Side-chain swaps in a minibinder against a Gemmatimonadetes MutT protein

The target was a Gemmatimonadetes protein annotated as DNA mismatch repair protein MutT, possibly a single domain of it. Its site comprised several strands, a neighbouring helix and a loop rich in charged residues.

Target sequence: MTGGRGSGARPSRTALALVIEAPGEAGETRRWLLVRRPDDDPDLPGVWGLPAGSHAGGETDEALVRRIGREKLGVEAEDLGRLSEGHLDRPGYRLEMRLHAARVVAGEPRVPQSVPGVTQYSEWDWKLPSELRGGADRGSLCCRLALDFAAASGA

Starting 70-residue minibinder: NKNSFSGVIKRLNDLLSEYVEKGLSPDDFEKKAKAIIEEARASGLLSESEIRFLEQIMKYFKKKLEEALQ

All structures and outcomes described here were computed, and none was measured experimentally.

Initially, binder helix 1 lay against target Leu80, Gly81 and Arg82. Helix 3, which holds every swapped position from 49 to 64, reached from the target's loop across its Leu83 and Phe149. Each variant was made from the best design so far, the incumbent, and its swaps were carried forward only if it replaced that design.

Variant 1 combined Asn13 to Glu, Lys59 to His and Lys63 to Tyr, and was predicted to bind worse than the starting design. Asn13 had hydrogen-bonded to the backbone of target Arg82, Lys63 had rested on target Ala152, and Lys59 was peripheral. The variant could not be placed reliably, leaving the cause unresolved.

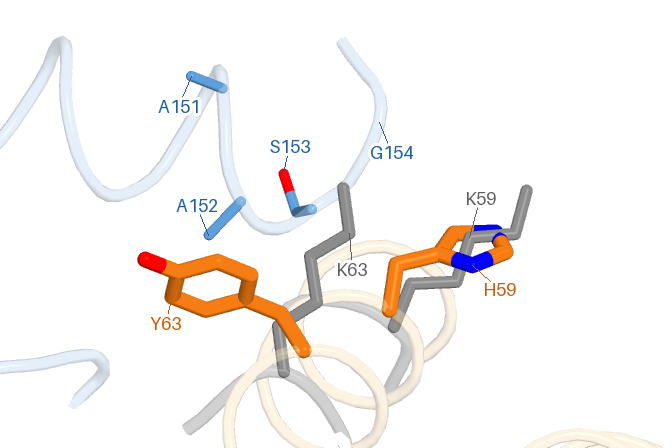
Lys59 to His and Lys63 to Tyr near target Ala152 and Ser153, with old side chains gray, new ones orange and target residues blue. Each close-up shows one of several predicted models, with close polar atoms joined by dashes; the description keeps to bonds found in a majority of the models.

In variant 2, Phe53 to Tyr and Tyr60 to Ser sharply lowered predicted affinity. Both original rings had touched target Phe149, and Tyr60 had also hydrogen-bonded to target Ser84. No dependable pose emerged, but serine is probably too small to replace that packing.

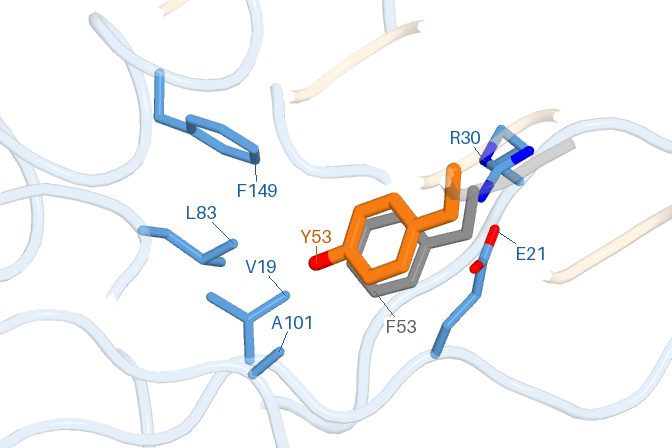
Phe53 to Tyr among target Glu21, Leu83 and Phe149.

With Phe5 to Met and Gln56 to Pro, variant 3 was expected to bind far more readily, and became the incumbent. Met5 kept the contact with target Leu80, while Pro56 stayed against target Arg30 and Ser153 without glutamine's hydrogen bond. The Arg52 backbone gained a bond to target Arg30, Tyr60 reached target Asp148, and Phe61 met target Leu83. Helix 3 may have seated better, though neither swap could be credited alone.

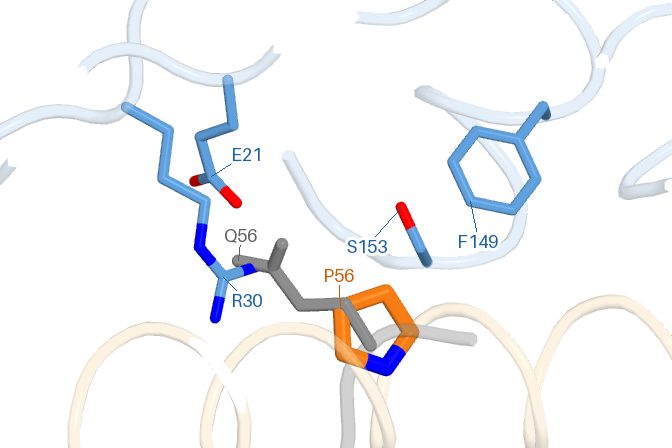
Gln56 to Pro beside target Arg30 and Ser153.

For variant 4, with Arg52 to Asn, Tyr60 to Leu and Lys63 to Glu, modelled engagement faded greatly, and the pose was uncertain. Asparagine could not reproduce the salt bridge from Arg52 to target Glu21, nor leucine the hydrogen bond from Tyr60 to target Ser84.

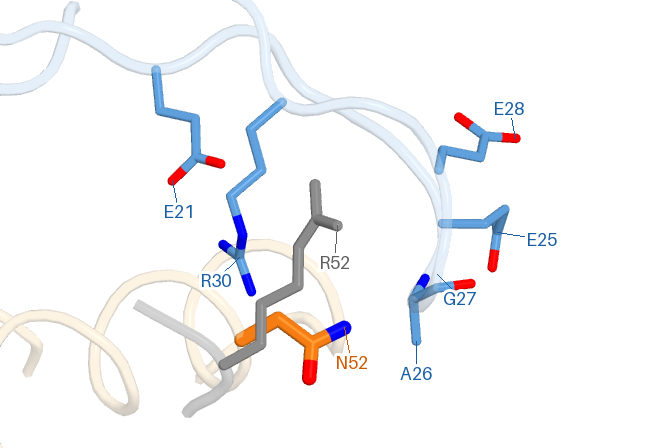
Arg52 to Asn near target Glu21, Glu28 and Arg30.

Variant 5 carried Ser49 to Arg, Tyr60 to Phe and Phe61 to Val, and predicted binding deteriorated markedly. Arg49 added a salt bridge to target Glu21 but approached the like charge of target Arg30. Phe60 retained most of tyrosine's packing, whereas Val61 lost hold of target Leu83. Repulsion or the smaller side chain may have outweighed the new bridge.

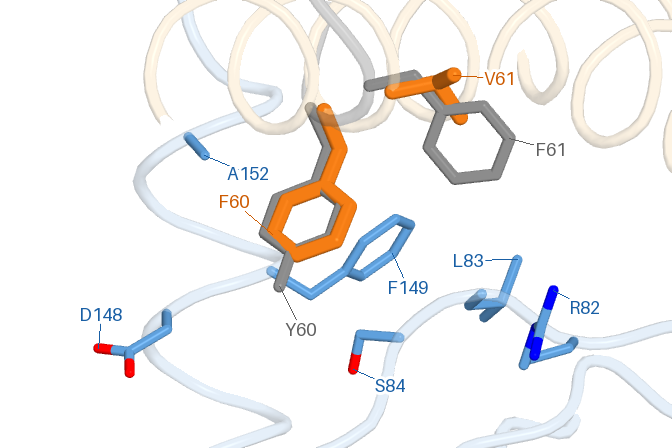
Tyr60 to Phe and Phe61 to Val near target Leu83, Ser84 and Phe149.

Variant 6, with Ile9 to His, Phe53 to Val and Lys63 to Ala, was predicted to bind far worse than the incumbent. Ile9 had covered target Leu80 and Gly81, and Phe53 target Val19 and Glu21. Nonpolar packing plausibly suffered on both helices, although no reliable pose showed this.

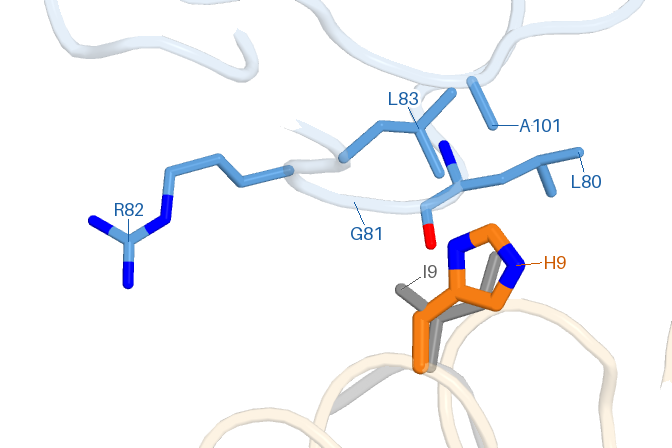
Ile9 to His, overlaid on the earlier pose, near target Leu80 and Gly81.

In variant 7, Ile9 to Val, Arg52 to Tyr and Tyr60 to Glu lowered computed affinity. The binder shifted, with Tyr52 reaching target Phe149 and Ser153 and Glu60 lying near the like-charged target Glu85. Helix 1 loosened: Val9 only grazed target Leu80, and Asn13 lost its hydrogen bond.

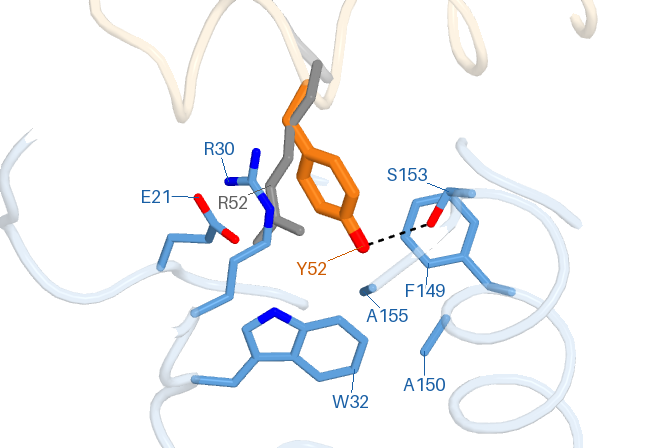
Arg52 to Tyr near target Arg30, Phe149 and Ser153, with the old binder overlaid on the new pose.

With Phe53 to Gln and Phe61 to Met, variant 8 was expected to bind much less readily. Gln53 still touched target Glu21 but not target Val19, Met61 failed to hold target Leu83, and helix 1 shed contacts. The two rings may therefore have steadied the wider interface.

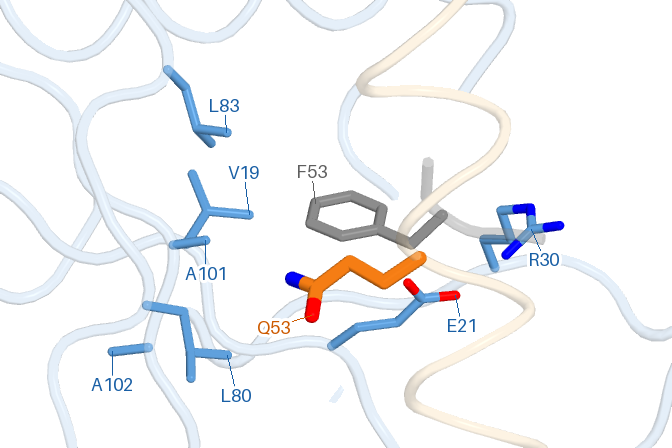
Phe53 to Gln near target Val19 and Glu21.

For variant 9, with Arg52 to His and Phe53 to Met, modelled engagement faded. His52 touched target Ala26 and hydrogen-bonded to target Arg30, but lacked the salt bridge to target Glu21. Met53 made only glancing contacts, suggesting that a flexible chain filled this space less well than a ring.

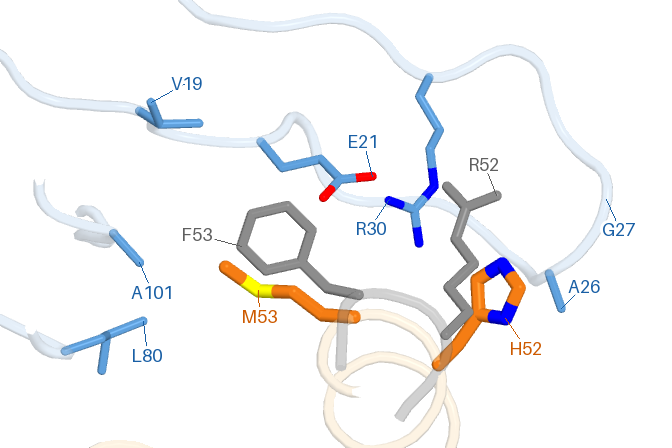
Arg52 to His and Phe53 to Met near target Glu21, Ala26 and Arg30.

Variant 10 carried Ser6 to Ala and Tyr60 to Phe, and predicted binding improved, making it the incumbent. Ala6 lay on target Leu80 as serine had, and Phe60 stayed against target Ser84, Phe149 and Ala152 without a hydrogen bond. The contacts did not explain the gain, though alanine generally suits both helices and nonpolar neighbours.

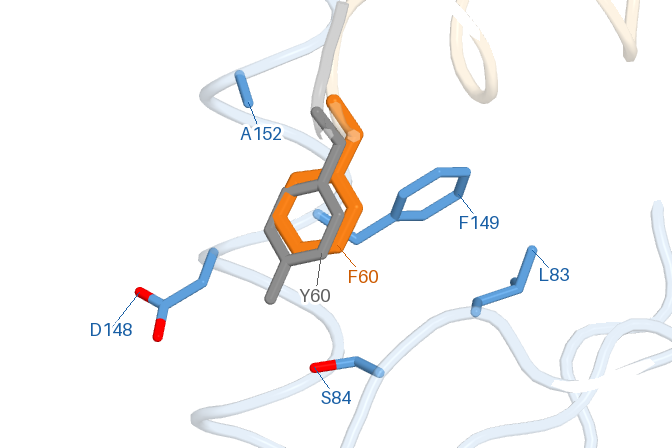
Tyr60 to Phe beside target Ser84, Phe149 and Ala152.

Variant 11, with Glu50 to Arg and Phe60 to Ile, was predicted to bind far worse than the incumbent. Its placement was uncertain, but the swaps reversed a charge that had paired with target Arg103 and removed a ring from target Phe149. Either could have been costly.

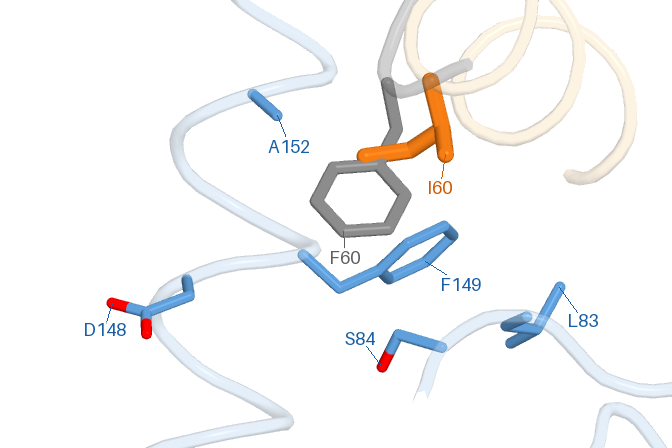
Phe60 to Ile near target Ser84 and Phe149.

In variant 12, Glu50 to Trp and Arg52 to His greatly lowered computed affinity. Trp50 lay against target Leu80 and Arg103 without the former salt bridge. His52 gave up arginine's bridge to target Glu21 and its bonds to the loop backbone, while Phe53 parted from target Val19 and Phe149. Added bulk apparently did not compensate.

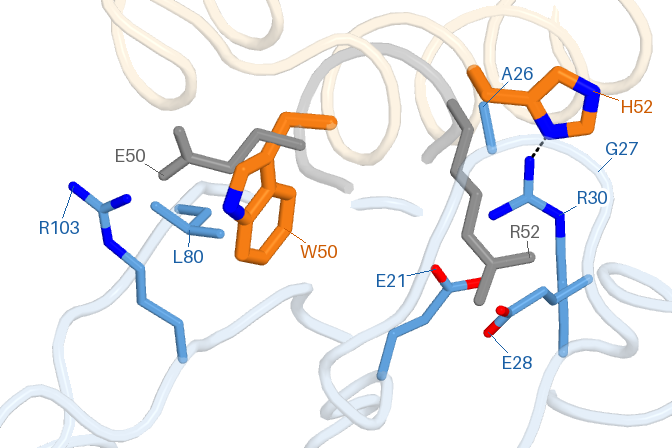
Glu50 to Trp and Arg52 to His near target Arg30, Leu80 and Arg103.

With Arg52 to His, Phe61 to Leu and Lys64 to Trp, variant 13 was expected to bind far less readily. Arg52 had gripped the target's loop and Phe61 had rested on target Leu83, which Lys64 only brushed. Without a trustworthy pose, the new contacts remained unknown.

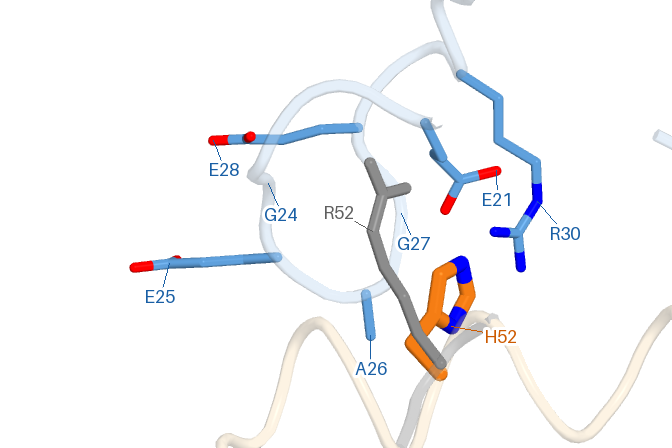
Arg52 to His, overlaid on the earlier pose, near target Glu21, Glu25 and Arg30.

For variant 14, with Arg52 to Glu, Pro56 to Gln and Phe60 to Tyr, modelled engagement intensified, and it became the incumbent. Glu52 replaced a like-charge encounter with target Arg30 by a salt bridge, and bonded to the backbone of target Gly27. Gln56 lay on target Phe149 and Ser153, Tyr60 hydrogen-bonded to target Ser84 and Asp148, and Lys63 paired with that aspartate. Better charge matching plausibly helped, although no swap was isolated.

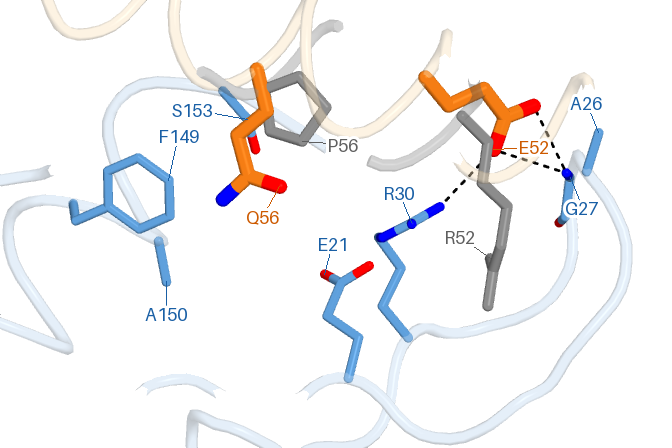
Arg52 to Glu and Pro56 to Gln near target Gly27, Arg30 and Phe149.

Variant 15 carried Ser49 to Glu and Phe53 to Asn, and predicted binding deteriorated steeply. Ser49 had hydrogen-bonded to target Arg30, and Phe53 had nestled among target Glu21, Leu83, Ala101 and Phe149. The pose was unresolved, but small, polar asparagine probably suited that largely nonpolar patch poorly.

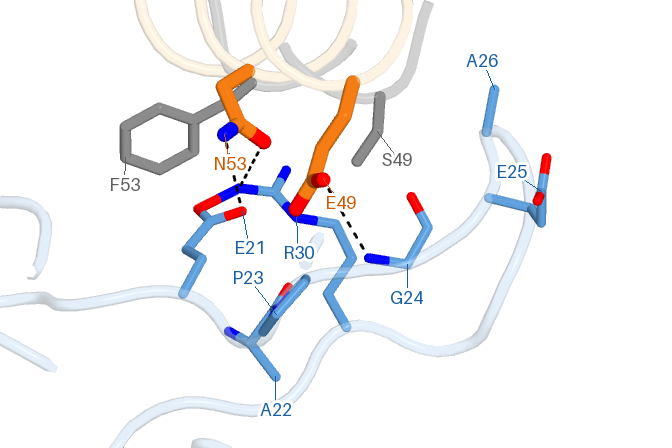
Ser49 to Glu and Phe53 to Asn near target Glu21 and Arg30.

Variant 16, with Glu52 to Trp and Tyr60 to Gln, was predicted to bind far worse than the incumbent. It lacked both the charge that had paired with target Arg30 and the ring that had covered target Phe149, and yielded no dependable pose.

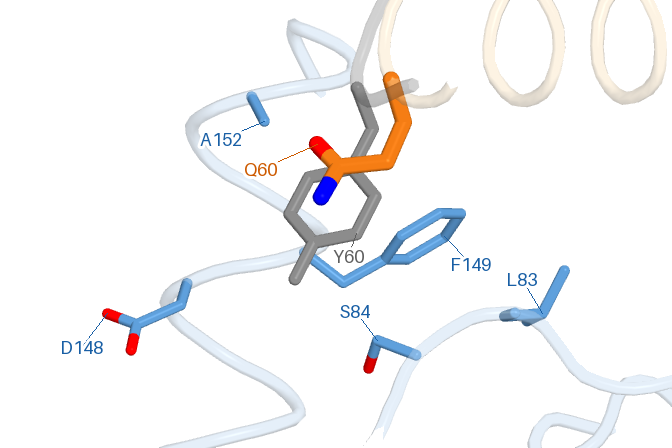
Tyr60 to Gln near target Ser84, Asp148 and Phe149.

In variant 17, Ile57 to Glu and Phe61 to Met sharply lowered computed affinity. Both original residues had contacted target Leu83. The binder adopted a different pose, with Glu57 bridging to target Arg30 and Met61 on target Ser153, perhaps because the old pose would have buried a charge.

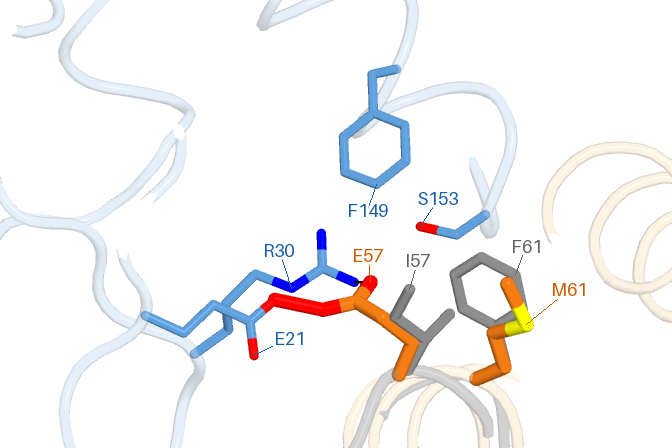
Ile57 to Glu and Phe61 to Met near target Arg30 and Ser153, with the old binder overlaid on the new pose.

With Ile9 to Arg, Phe53 to Leu and Tyr60 to Gln, variant 18 was expected to bind much less readily. No convincing pose was found, but the swaps removed two interface rings and introduced a charge where isoleucine had met target Leu80.

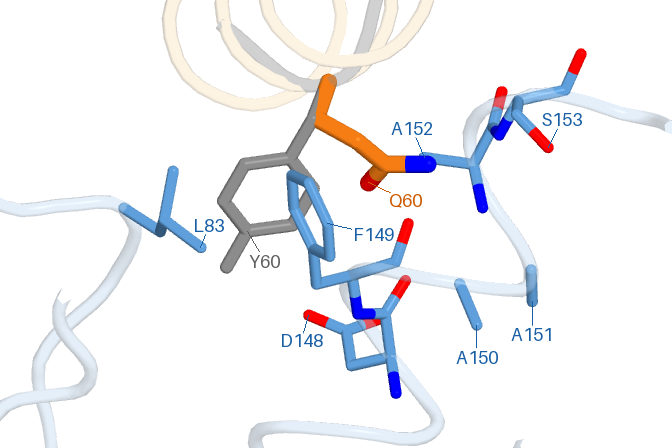
Tyr60 to Gln, overlaid on the earlier pose, near target Asp148, Phe149 and Ala152.

For variant 19, with Gln56 to Trp and Ile57 to Trp, modelled engagement faded greatly. Trp56 lay on target Arg30 and Ser153, while Trp57 kept isoleucine's partners and added a bond to the backbone of target Leu83. Tyr60, however, lost its bond to target Ser84, possibly through crowding. These contacts explained little of so large a decline.

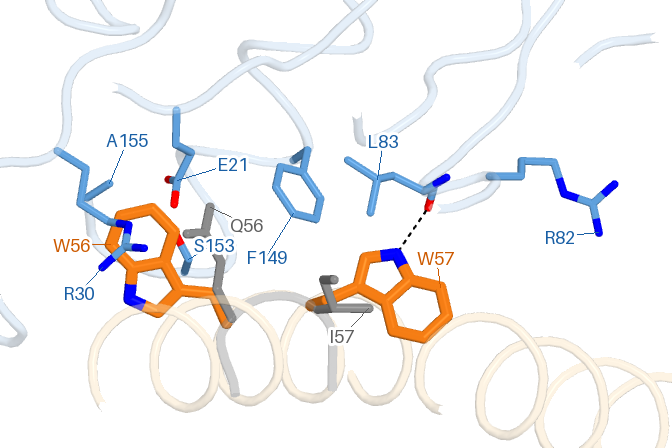
Gln56 to Trp and Ile57 to Trp near target Arg30, Leu83 and Phe149.

Variant 14 was the best design overall and was predicted to bind far better than the start. Its net swaps were Phe5 to Met, Ser6 to Ala and Arg52 to Glu, since positions 56 and 60 had reverted.

Final sequence: NKNSMAGVIKRLNDLLSEYVEKGLSPDDFEKKAKAIIEEARASGLLSESEIEFLEQIMKYFKKKLEEALQ

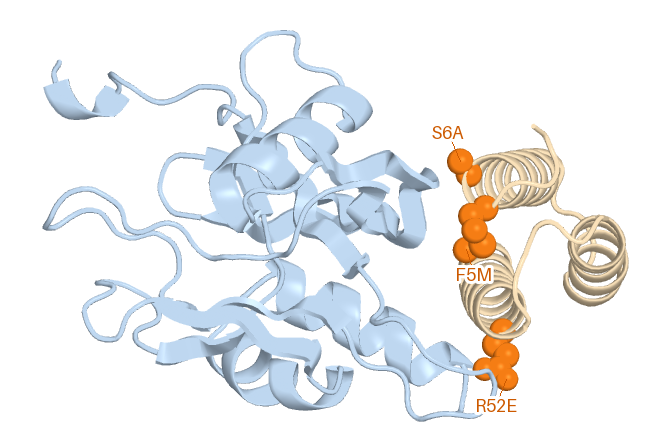
The final complex, with the target pale blue, the binder pale orange and side chains differing from the start as orange spheres.

Because swaps always came in groups, preferences at single positions remained inferences. The predictions favored a nonpolar core of binder Phe53, Ile57 and Phe61 over the patch formed by target Leu83 and Phe149, with either Tyr or Phe at position 60. On helix 1, they favored nonpolar Met5, Ala6 and Ile9 around target Leu80, with Asn13 bonding to the backbone of target Arg82. At the rim, they favored complementary charges: Glu50 for target Arg103, Glu52 for target Arg30 and Lys63 for target Asp148. Position 56 accommodated Gln or Pro. The predictions disfavored variants that replaced Phe53 or Phe61, removed the ring at 60, put a charge at 9 or 57, abandoned Glu50, or placed tryptophans at 56 and 57.